# Mutating a nanobody against a Sphingopyxis NIL domain-containing protein

The target was a NIL domain-containing protein from an unclassified Sphingopyxis.

Target sequence: MTRQFRIVAYPDPQTLPRIIGVFAQRSLIPATLAARLCDGMVQIEVGFDDLDPATAAIVTAKLHEAVLVASARCDVIENAEDGCGAPATPTAAAA

Starting nanobody, numbered sequentially rather than by an antibody scheme: QVQLQESGGGLVQAGGSLRLSCVASGRSISTDIMVWFRQAPGKERKFVAAIKRERTRLAESVKGRFTISRDNAKNTVHLQMNSLKPEDTAVYYCHSMDPSTVEAYWGKGTQVTVSS

Computed backbone of the complex, before any changes:
């Protein structure tokens, strides 16, 4: 079962490091990781191919404690491909 | 169901101080994420400061000059702005988000103008 964290956070240089640190502190290696700036907020998706439900709940709670995290949820994704495929969609805008 | 009203804006000379307040009504904001944004003319809204429970975060451009705090008894969030600079001139918006419903609320904004 693929589990995907969907996180909405406020745009600050420390947003991504702090969020990734939540996973690193529990020795979790994401299968996929994507972040985009949308509508003035940072949208972050972190996927795992095999993640214990209890661990997913703990990580979700830790994400909610972070100051810059507006919302966080963990979904179970059926039919998802593994994270070793082609890179995610290219950046929407070049600057 | 949250209504936010900012106050404390105005005109001040560079190096001066202002204290912004954001009073919430409709429900308690003690568990909400409370955030200040600012928007200079012709620019996008930019993050200034956030407070969630007892944790705070400040944008790099205002660290050491601004402080965010919350008074849960008065359902109010404050932004203490010291050592103001002309580049701090903007409309300052109070923003909250209910962590359970993910509903976002914005105040109408208060103008801060810093003259050189």
């Amino acid at each position: 079962m693929t589990r995907q964290f969907r996180i909405v956070a406020y745009p600050d240089p420390q947003t991504l490091p702090r969020i990734i640190g939540v996973f690193a502190q529990r020795s979790l290696i994401p299968a996929t990781l994507a972040a985009r700036l949308c509508d003035g907020m940072v949208q972050i998706e972190v996927g795992f191919d095999d993640l214990d439900p209890a661990t997913a709940a703990i990580v979700t709670a830790k994400l909610h404690e972070a100051v810059l995290v507006a919302s966080a949820r963990c979904d179970v994704i059926e039919n998802a491909e593994d994270g070793c495929g082609a890179p995610a969609t290219p950046t929407a805008a070049a600057a | 169901q949250v209504q936010l009203q900012e106050s404390g804006g105005g005109l001040v000379q560079a190096g001066g101080s202002l204290r912004l307040s954001c009073v919430a009504s409709g429900r308690s904001i003690s568990t909400d994420i409370m955030v200040w944004f600012r928007q200079a003319p012709g620019k996008e809204r930019k993050f200034v400061a956030a407070i969630k429970r007892e944790r705070t975060r400040l944008a790099e451009s205002v660290k050491g000059r601004f402080t965010i705090s919350r008074d849960n008894a008065k359902n109010t969030v404050h932004l203490q702005m010291n050592s103001l600079k002309p580049e701090d001139t903007a409309v300052y918006y109070c923003h909250s988000m209910d962590p359970s419903t993910v509903e976002a609320y914005w105040g109408k904004g208060t103008q801060v103008t810093v003259s050189s």

All structures and binding changes described here were predicted by computation, and none was measured.

## 1. R55→L

The mutation R55→L, in the binder's CDR2, had a negative predicted effect. The arginine had rested against target V67, whereas the leucine could not be placed with confidence. Leucine might seem a natural partner for valine, but the result suggested that the length or charge of arginine mattered more than hydrophobicity. The starting design remained the baseline.

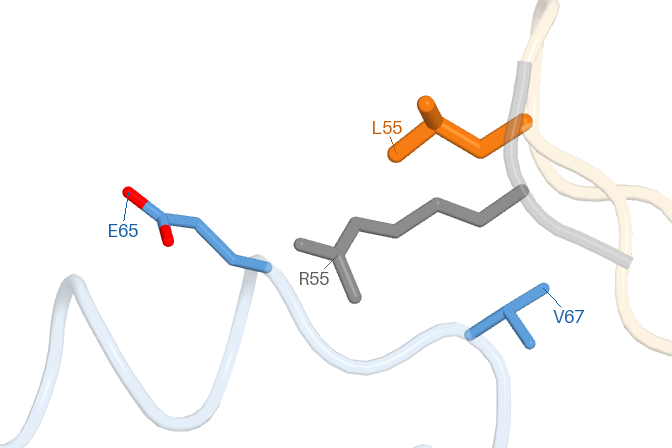
R55→L beside target E65 and V67, with the old side chain in gray, the new one in orange and the target residues in blue. In every panel, a dashed line is a polar contact in that particular model; the discussion ignores those that don't recur across predictions.

## 2. M97→R

In CDR3, M97→R brought a predicted gain and was carried forward. Methionine had made contact with target A70. Arginine kept that contact and added a hydrogen bond to target Y10. Its aliphatic stem can pack much as methionine does while its tip donates hydrogen bonds, a combination that may have helped in this background.

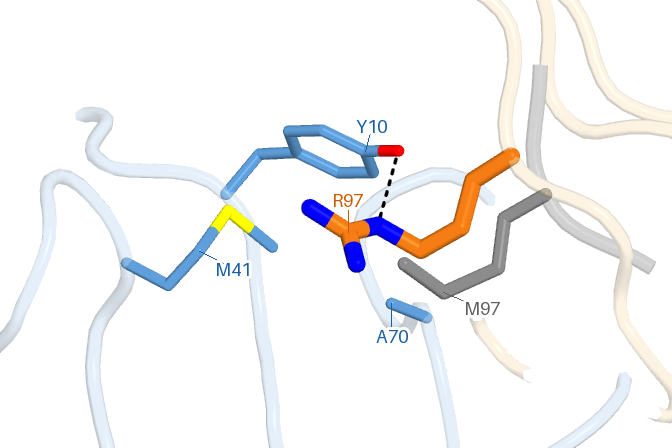
M97→R with target Y10, M41 and A70.

## 3. T56→Q

The CDR2 mutation T56→Q left predicted binding about the same and was not kept. Threonine and glutamine each only grazed target V67, so the longer polar side chain apparently found no new partner.

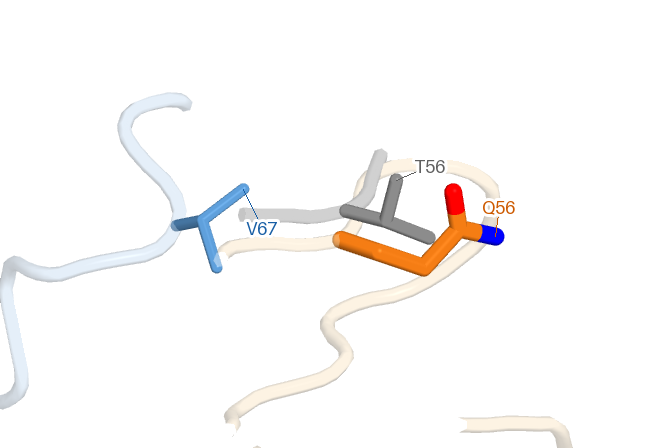
T56→Q near target V67.

## 4. R55→F

Placing an aromatic ring in CDR2 with R55→F gave a predicted loss. In the baseline, the arginine donated a hydrogen bond to the backbone of target E65 and lay against target V67. Phenylalanine made only glancing contact with those two residues, and binder R57 lost its contact with target Q14.

Neither a leucine nor a phenylalanine side chain can donate a hydrogen bond, so the two results together suggested that this position benefited from a polar group able to reach the target. R55 stayed.

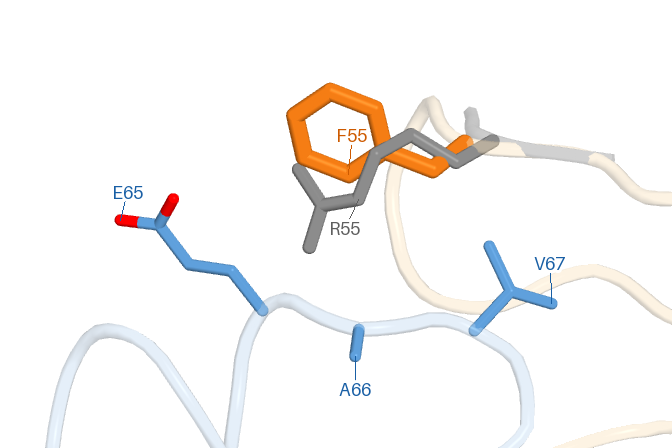
R55→F with target E65, A66 and V67.

## 5. I33→T

The predicted effect of I33→T, in CDR1, was positive, and the mutant became the baseline. Isoleucine had sat against target Y10 and A70. Threonine retained the contact with Y10 and formed hydrogen bonds to the backbone of target V67 and V69. Both side chains are branched at the beta carbon, but threonine is smaller and carries a hydroxyl, which probably suited a loop that exposed polar backbone among its nonpolar side chains.

The rest of the interface also shifted. Binder P99 gained a backbone hydrogen bond to target S71, and binder V102 met target V8. Binder F47 lost contact with target D12, and binder R57 with target R18 and V67. The gain may therefore have reflected this wider adjustment as well as the new hydroxyl.

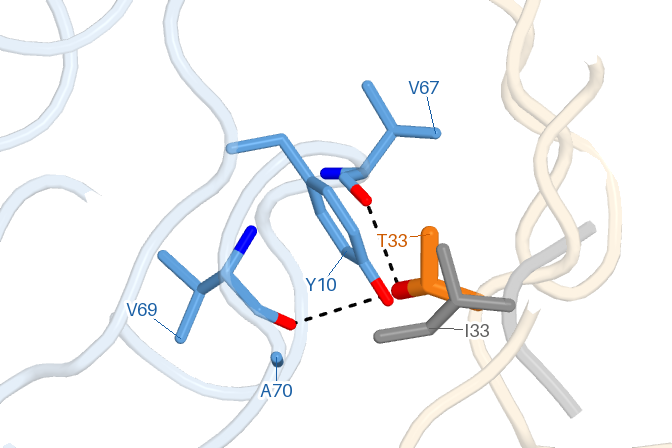
I33→T with target Y10, V67, V69 and A70.

## 6. V102→E

Introducing an acidic side chain into CDR3 with V102→E produced a predicted loss. Valine's nonpolar contact with target V8 gave way to a hydrogen bond from glutamate to target S71, while the backbone of binder P99 lost its own bond to that serine. In this background, the mutation seemed merely to exchange one hydrogen bond for another at the cost of some packing. The baseline kept V102.

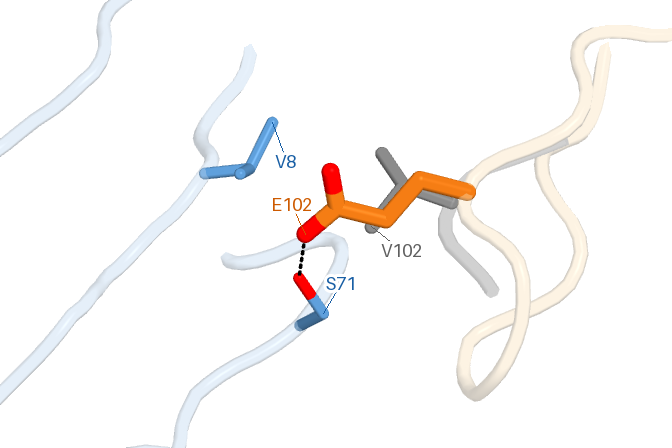
V102→E with target V8 and S71.

## 7. L58→Y

L58→Y, in CDR2, yielded a predicted gain and joined the baseline. Neither leucine nor tyrosine made a consistent contact with the target, so the contacts did not explain the result. An influence on the shape of the binder's own loop was possible, but was not shown.

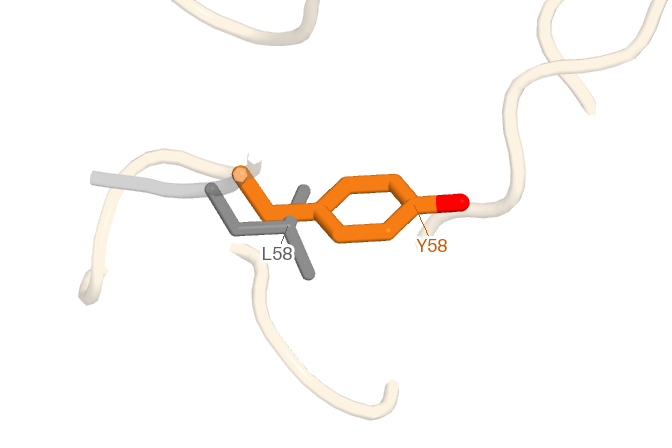
L58→Y, with no target residue close enough to be drawn.

## 8. V102→E

This step repeated V102→E on the baseline containing Y58, and the predicted effect was strongly negative. Glutamate again gave up valine's contact with target V8, lying against target S71 and hydrogen bonding to it.

Further away, binder T33 lost its hydrogen bonds to the backbone of target V67 and V69. Binder R57 lost its salt bridge with target D12 and came close to the like charge of target R18. New contacts from binder F47 to target D12 and from binder R57 to target V67 apparently did not compensate. These distant changes may account for the size of the loss, and the mutation was discarded.

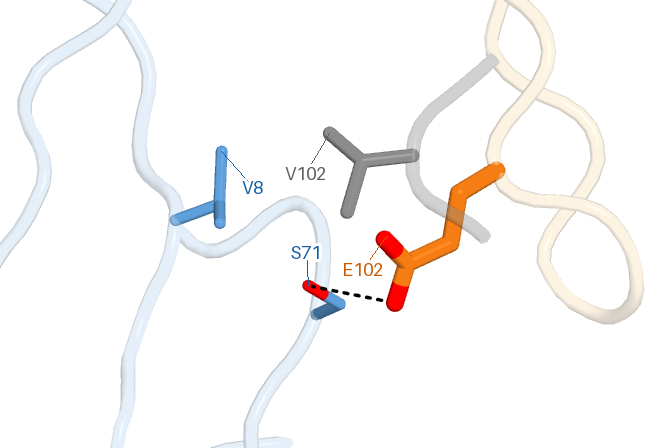
V102→E in the Y58 background, with target V8 and S71.

## 9. S100→Y

Enlarging a CDR3 side chain with S100→Y caused a large predicted loss, and serine was retained. Neither residue engaged the target steadily. Binder R57 again approached target R18, which could have introduced repulsion between the two positive charges, but the contacts at position 100 itself offered no explanation.

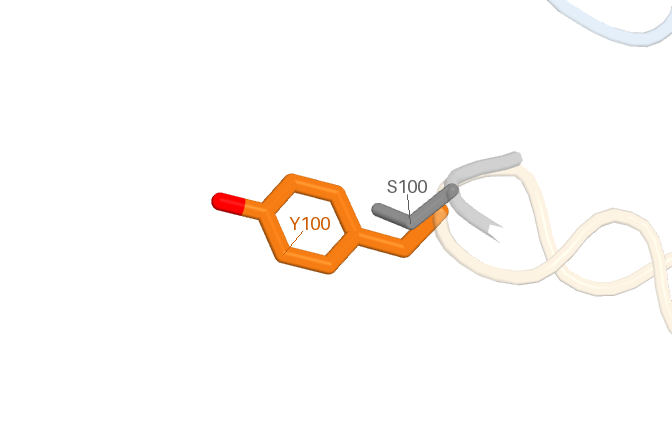
S100→Y, with no target residue near enough to appear.

## 10. I51→L

The CDR2 mutation I51→L exchanged one isomer for another and had a strongly negative predicted effect. Both side chains only brushed target V67, and the differences lay elsewhere. As in step 8, binder T33 lost its bonds to the backbone of target V67 and V69, and binder R57 gave up its salt bridge with target D12 while nearing target R18. Binder F37 and F47 gained contacts with target P11 and D12, respectively.

One reading was that isoleucine helped position the surrounding binder residues, so that moving a single methyl branch disturbed their polar contacts. I51 remained in the baseline.

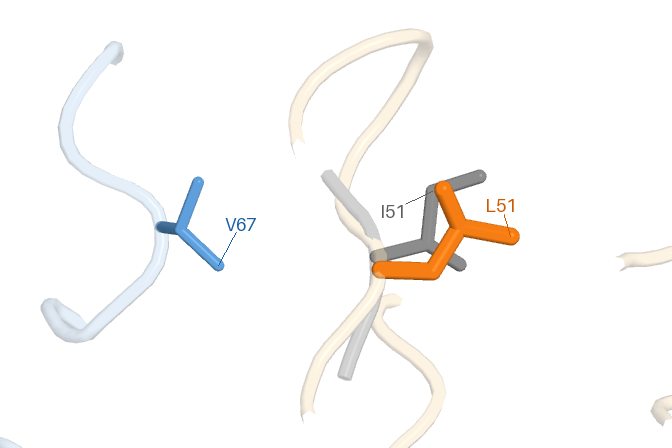
I51→L near target V67.

## 11. R97→V

Shortening the CDR3 arginine with R97→V made no appreciable difference to predicted binding, so R97 stayed. In this baseline, arginine touched target M41 and A70 and no longer showed the hydrogen bond to target Y10 seen in step 2. Valine kept only the contact with A70. Although arginine had earlier improved on methionine, its charge and reach appeared dispensable by this stage.

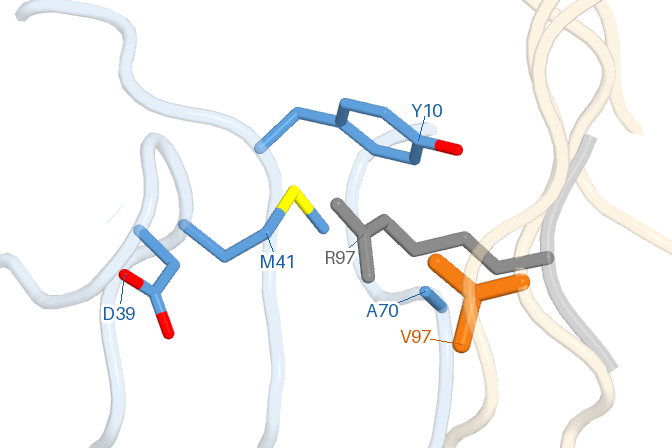
R97→V with target Y10, D39, M41 and A70.

## 12. V102→G

Removing a CDR3 side chain with V102→G led to a large predicted loss and was not adopted. Valine had leaned on target V8, while the position of the glycine was uncertain. Glycine offers no side chain for packing and makes the backbone more flexible, and either property could have contributed.

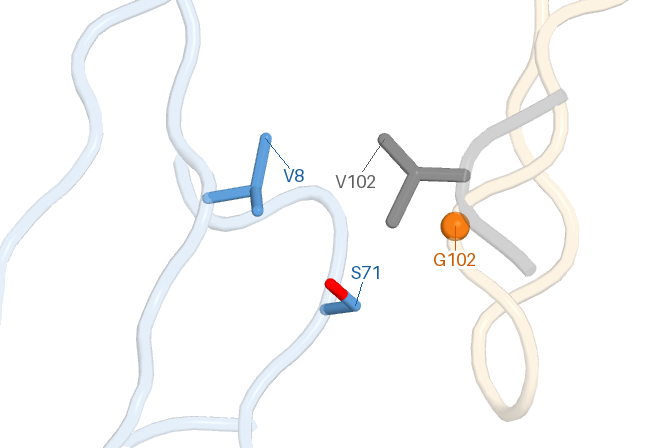
V102→G with target V8 and S71.

## 13. K52→R

K52→R swapped one basic residue for another in CDR2, and its predicted effect was strongly negative. Lysine had donated hydrogen bonds to the backbone of target H64 and V69 while lying along target V67. No reliable placement emerged for arginine.

Lysine's compact ammonium group can sit among several backbone carbonyls, such as those at the end of this target helix and in the loop after it. The broad, flat guanidinium of arginine probably could not match that geometry despite carrying the same charge. K52 was kept.

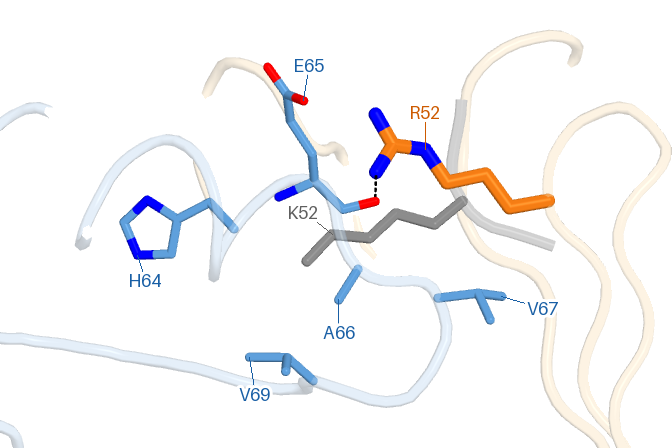
K52→R with target H64, E65, A66, V67 and V69.

## 14. R57→H

In CDR2, R57→H resulted in a predicted gain and was carried forward. Arginine had formed a salt bridge with target D12 and touched target Q14 and L68. Histidine hydrogen bonded to D12 and fitted against all three. Binder F37 also gained contact with target P11, and binder F47 with target Y10, although binder H95 lost its hydrogen bond to Y10.

This patch of the target held both an acid, D12, and a base, R18. A mostly neutral histidine could plausibly engage the first without risking the repulsion from the second that arginine had faced in several earlier variants.

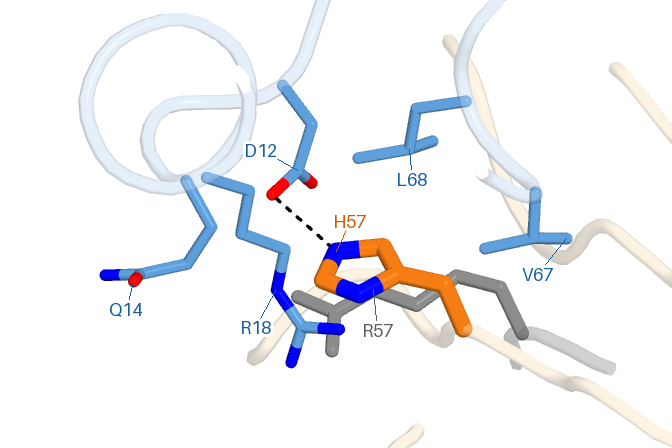
R57→H with target D12, Q14, R18, V67 and L68.

## 15. S100→Y

When S100→Y was repeated on the H57 baseline, the predicted effect was neutral, and the mutation was not kept. Serine lightly touched target S71, and tyrosine found no lasting contact. The contrast with step 9 fitted the idea that the earlier loss had involved binder R57 approaching target R18, since that binder arginine was now gone, though it did not prove it.

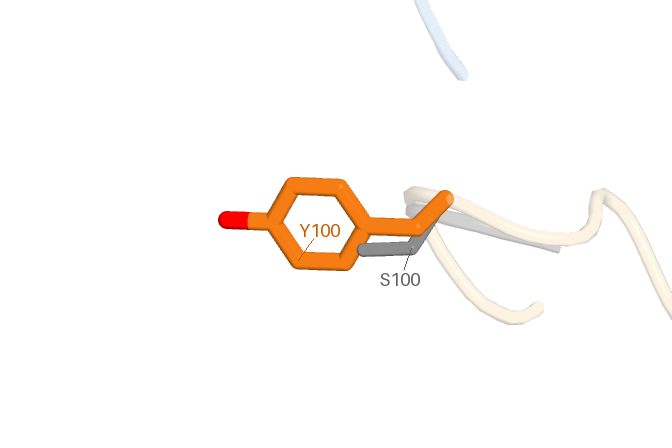
S100→Y in the H57 background, with no target residue close enough to be drawn.

## 16. H57→D

Making the CDR2 histidine acidic with H57→D gave a large predicted loss. Aspartate formed a salt bridge with target R18 and contacted target V67 and L68, but abandoned histidine's interactions with target D12 and Q14. Binder K63 came near the like charge of target R18, binder T33 lost its bond to the backbone of target V67, and binder V102 parted from target V8. Binder H95 did regain its hydrogen bond to target Y10.

Repulsion from target D12 and attraction to target R18 may have pulled the interface out of alignment, costing more than the new salt bridge supplied. H57 stayed.

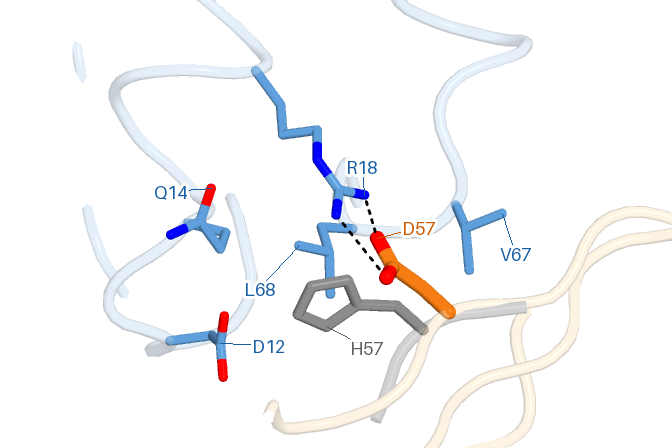
H57→D with target D12, Q14, R18, V67 and L68.

## 17. V102→E

On the H57 baseline, V102→E left predicted binding essentially unchanged, and valine was retained. Glutamate once more traded the contact with target V8 for packing and a hydrogen bond at target S71. Binder K52 lost its bond to the backbone of target A66, but the losses at binder P99 and T33 seen in steps 6 and 8 did not recur. The cost of this mutation thus seemed to depend on how well the rest of the interface held together.

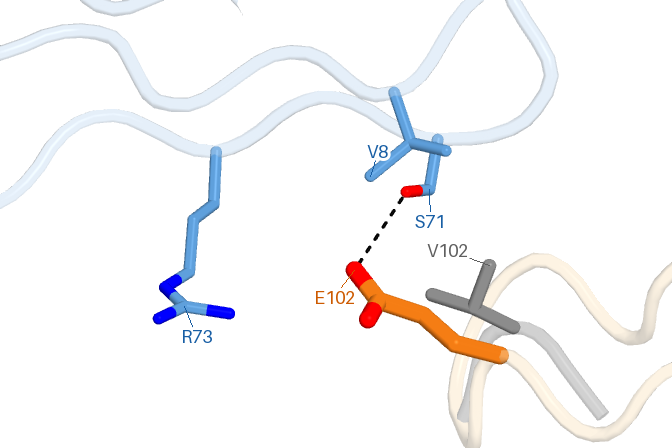
V102→E in the H57 background, with target V8, S71 and R73.

## 18. T56→E

Adding a negative charge to CDR2 with T56→E brought neither a predicted gain nor a loss, and the baseline stood. Like threonine and glutamine, glutamate only skimmed target V67, which suggested that this side chain contributed little to the interface.

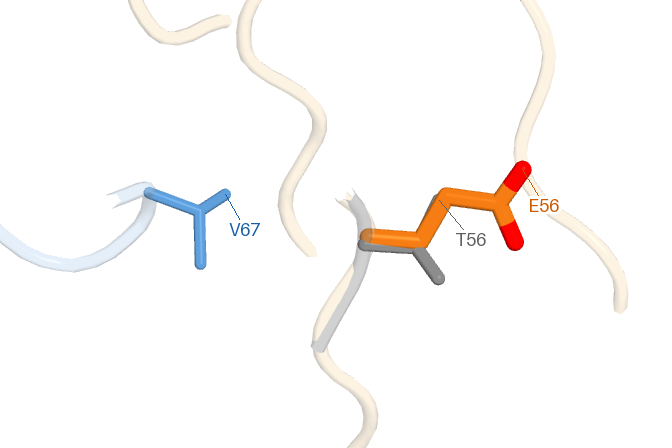
T56→E near target V67.

## The resulting design

The best design carried I33→T, R57→H, L58→Y and M97→R. Together they gave a large predicted gain over the starting nanobody, and the interface was modelled with confidence.

Final sequence: QVQLQESGGGLVQAGGSLRLSCVASGRSISTDTMVWFRQAPGKERKFVAAIKRERTHYAESVKGRFTISRDNAKNTVHLQMNSLKPEDTAVYYCHSRDPSTVEAYWGKGTQVTVSS

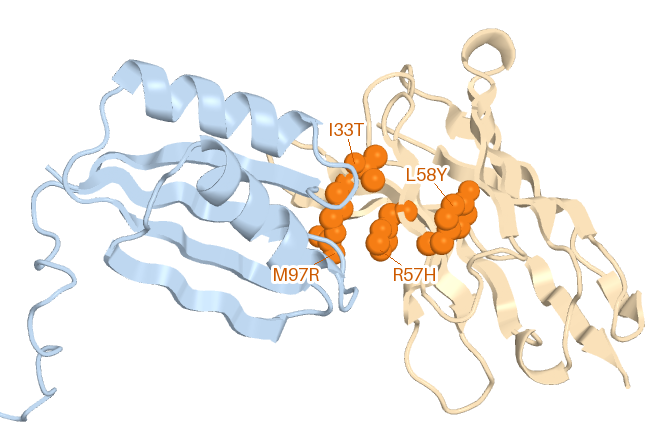
The whole final complex, with the target in pale blue, the binder in pale orange and the side chains that differ from the start as orange spheres.

## What this target wants from a binder

The predictions favored a largely nonpolar and aromatic surface around target Y10, supplied by binder T33, V35, F37, F47 and H95, although only position 33 of this group was varied. They also favored hydrogen bonds to the target backbone from H64 to V69. The small hydroxyl side chain of binder T33 and the ammonium group of binder K52 provided these, and even arginine was a poor substitute for that lysine.

At binder position 55, the predictions preferred arginine, which ended in a salt bridge with target E65, to leucine or phenylalanine. At binder position 57, facing target D12, Q14 and L68, they preferred histidine to either charged residue tried, especially aspartate. In the binder's CDR3, arginine or valine served at 97 against target A70, the backbone of P99 bonded to target S71, and valine at 102 covered target V8. Binder I51 and Y58 were favored despite having little or no direct contact, while position 56 tolerated both polar replacements.

Among the mutations tried, the predictions argued for avoiding hydrophobic residues at binder position 55, arginine at 52, aspartate at 57, leucine at 51 and glycine at 102. Tyrosine at 100 and glutamate at 102 ranged from neutral to strongly negative depending on the baseline, and neither ever offered a predicted gain.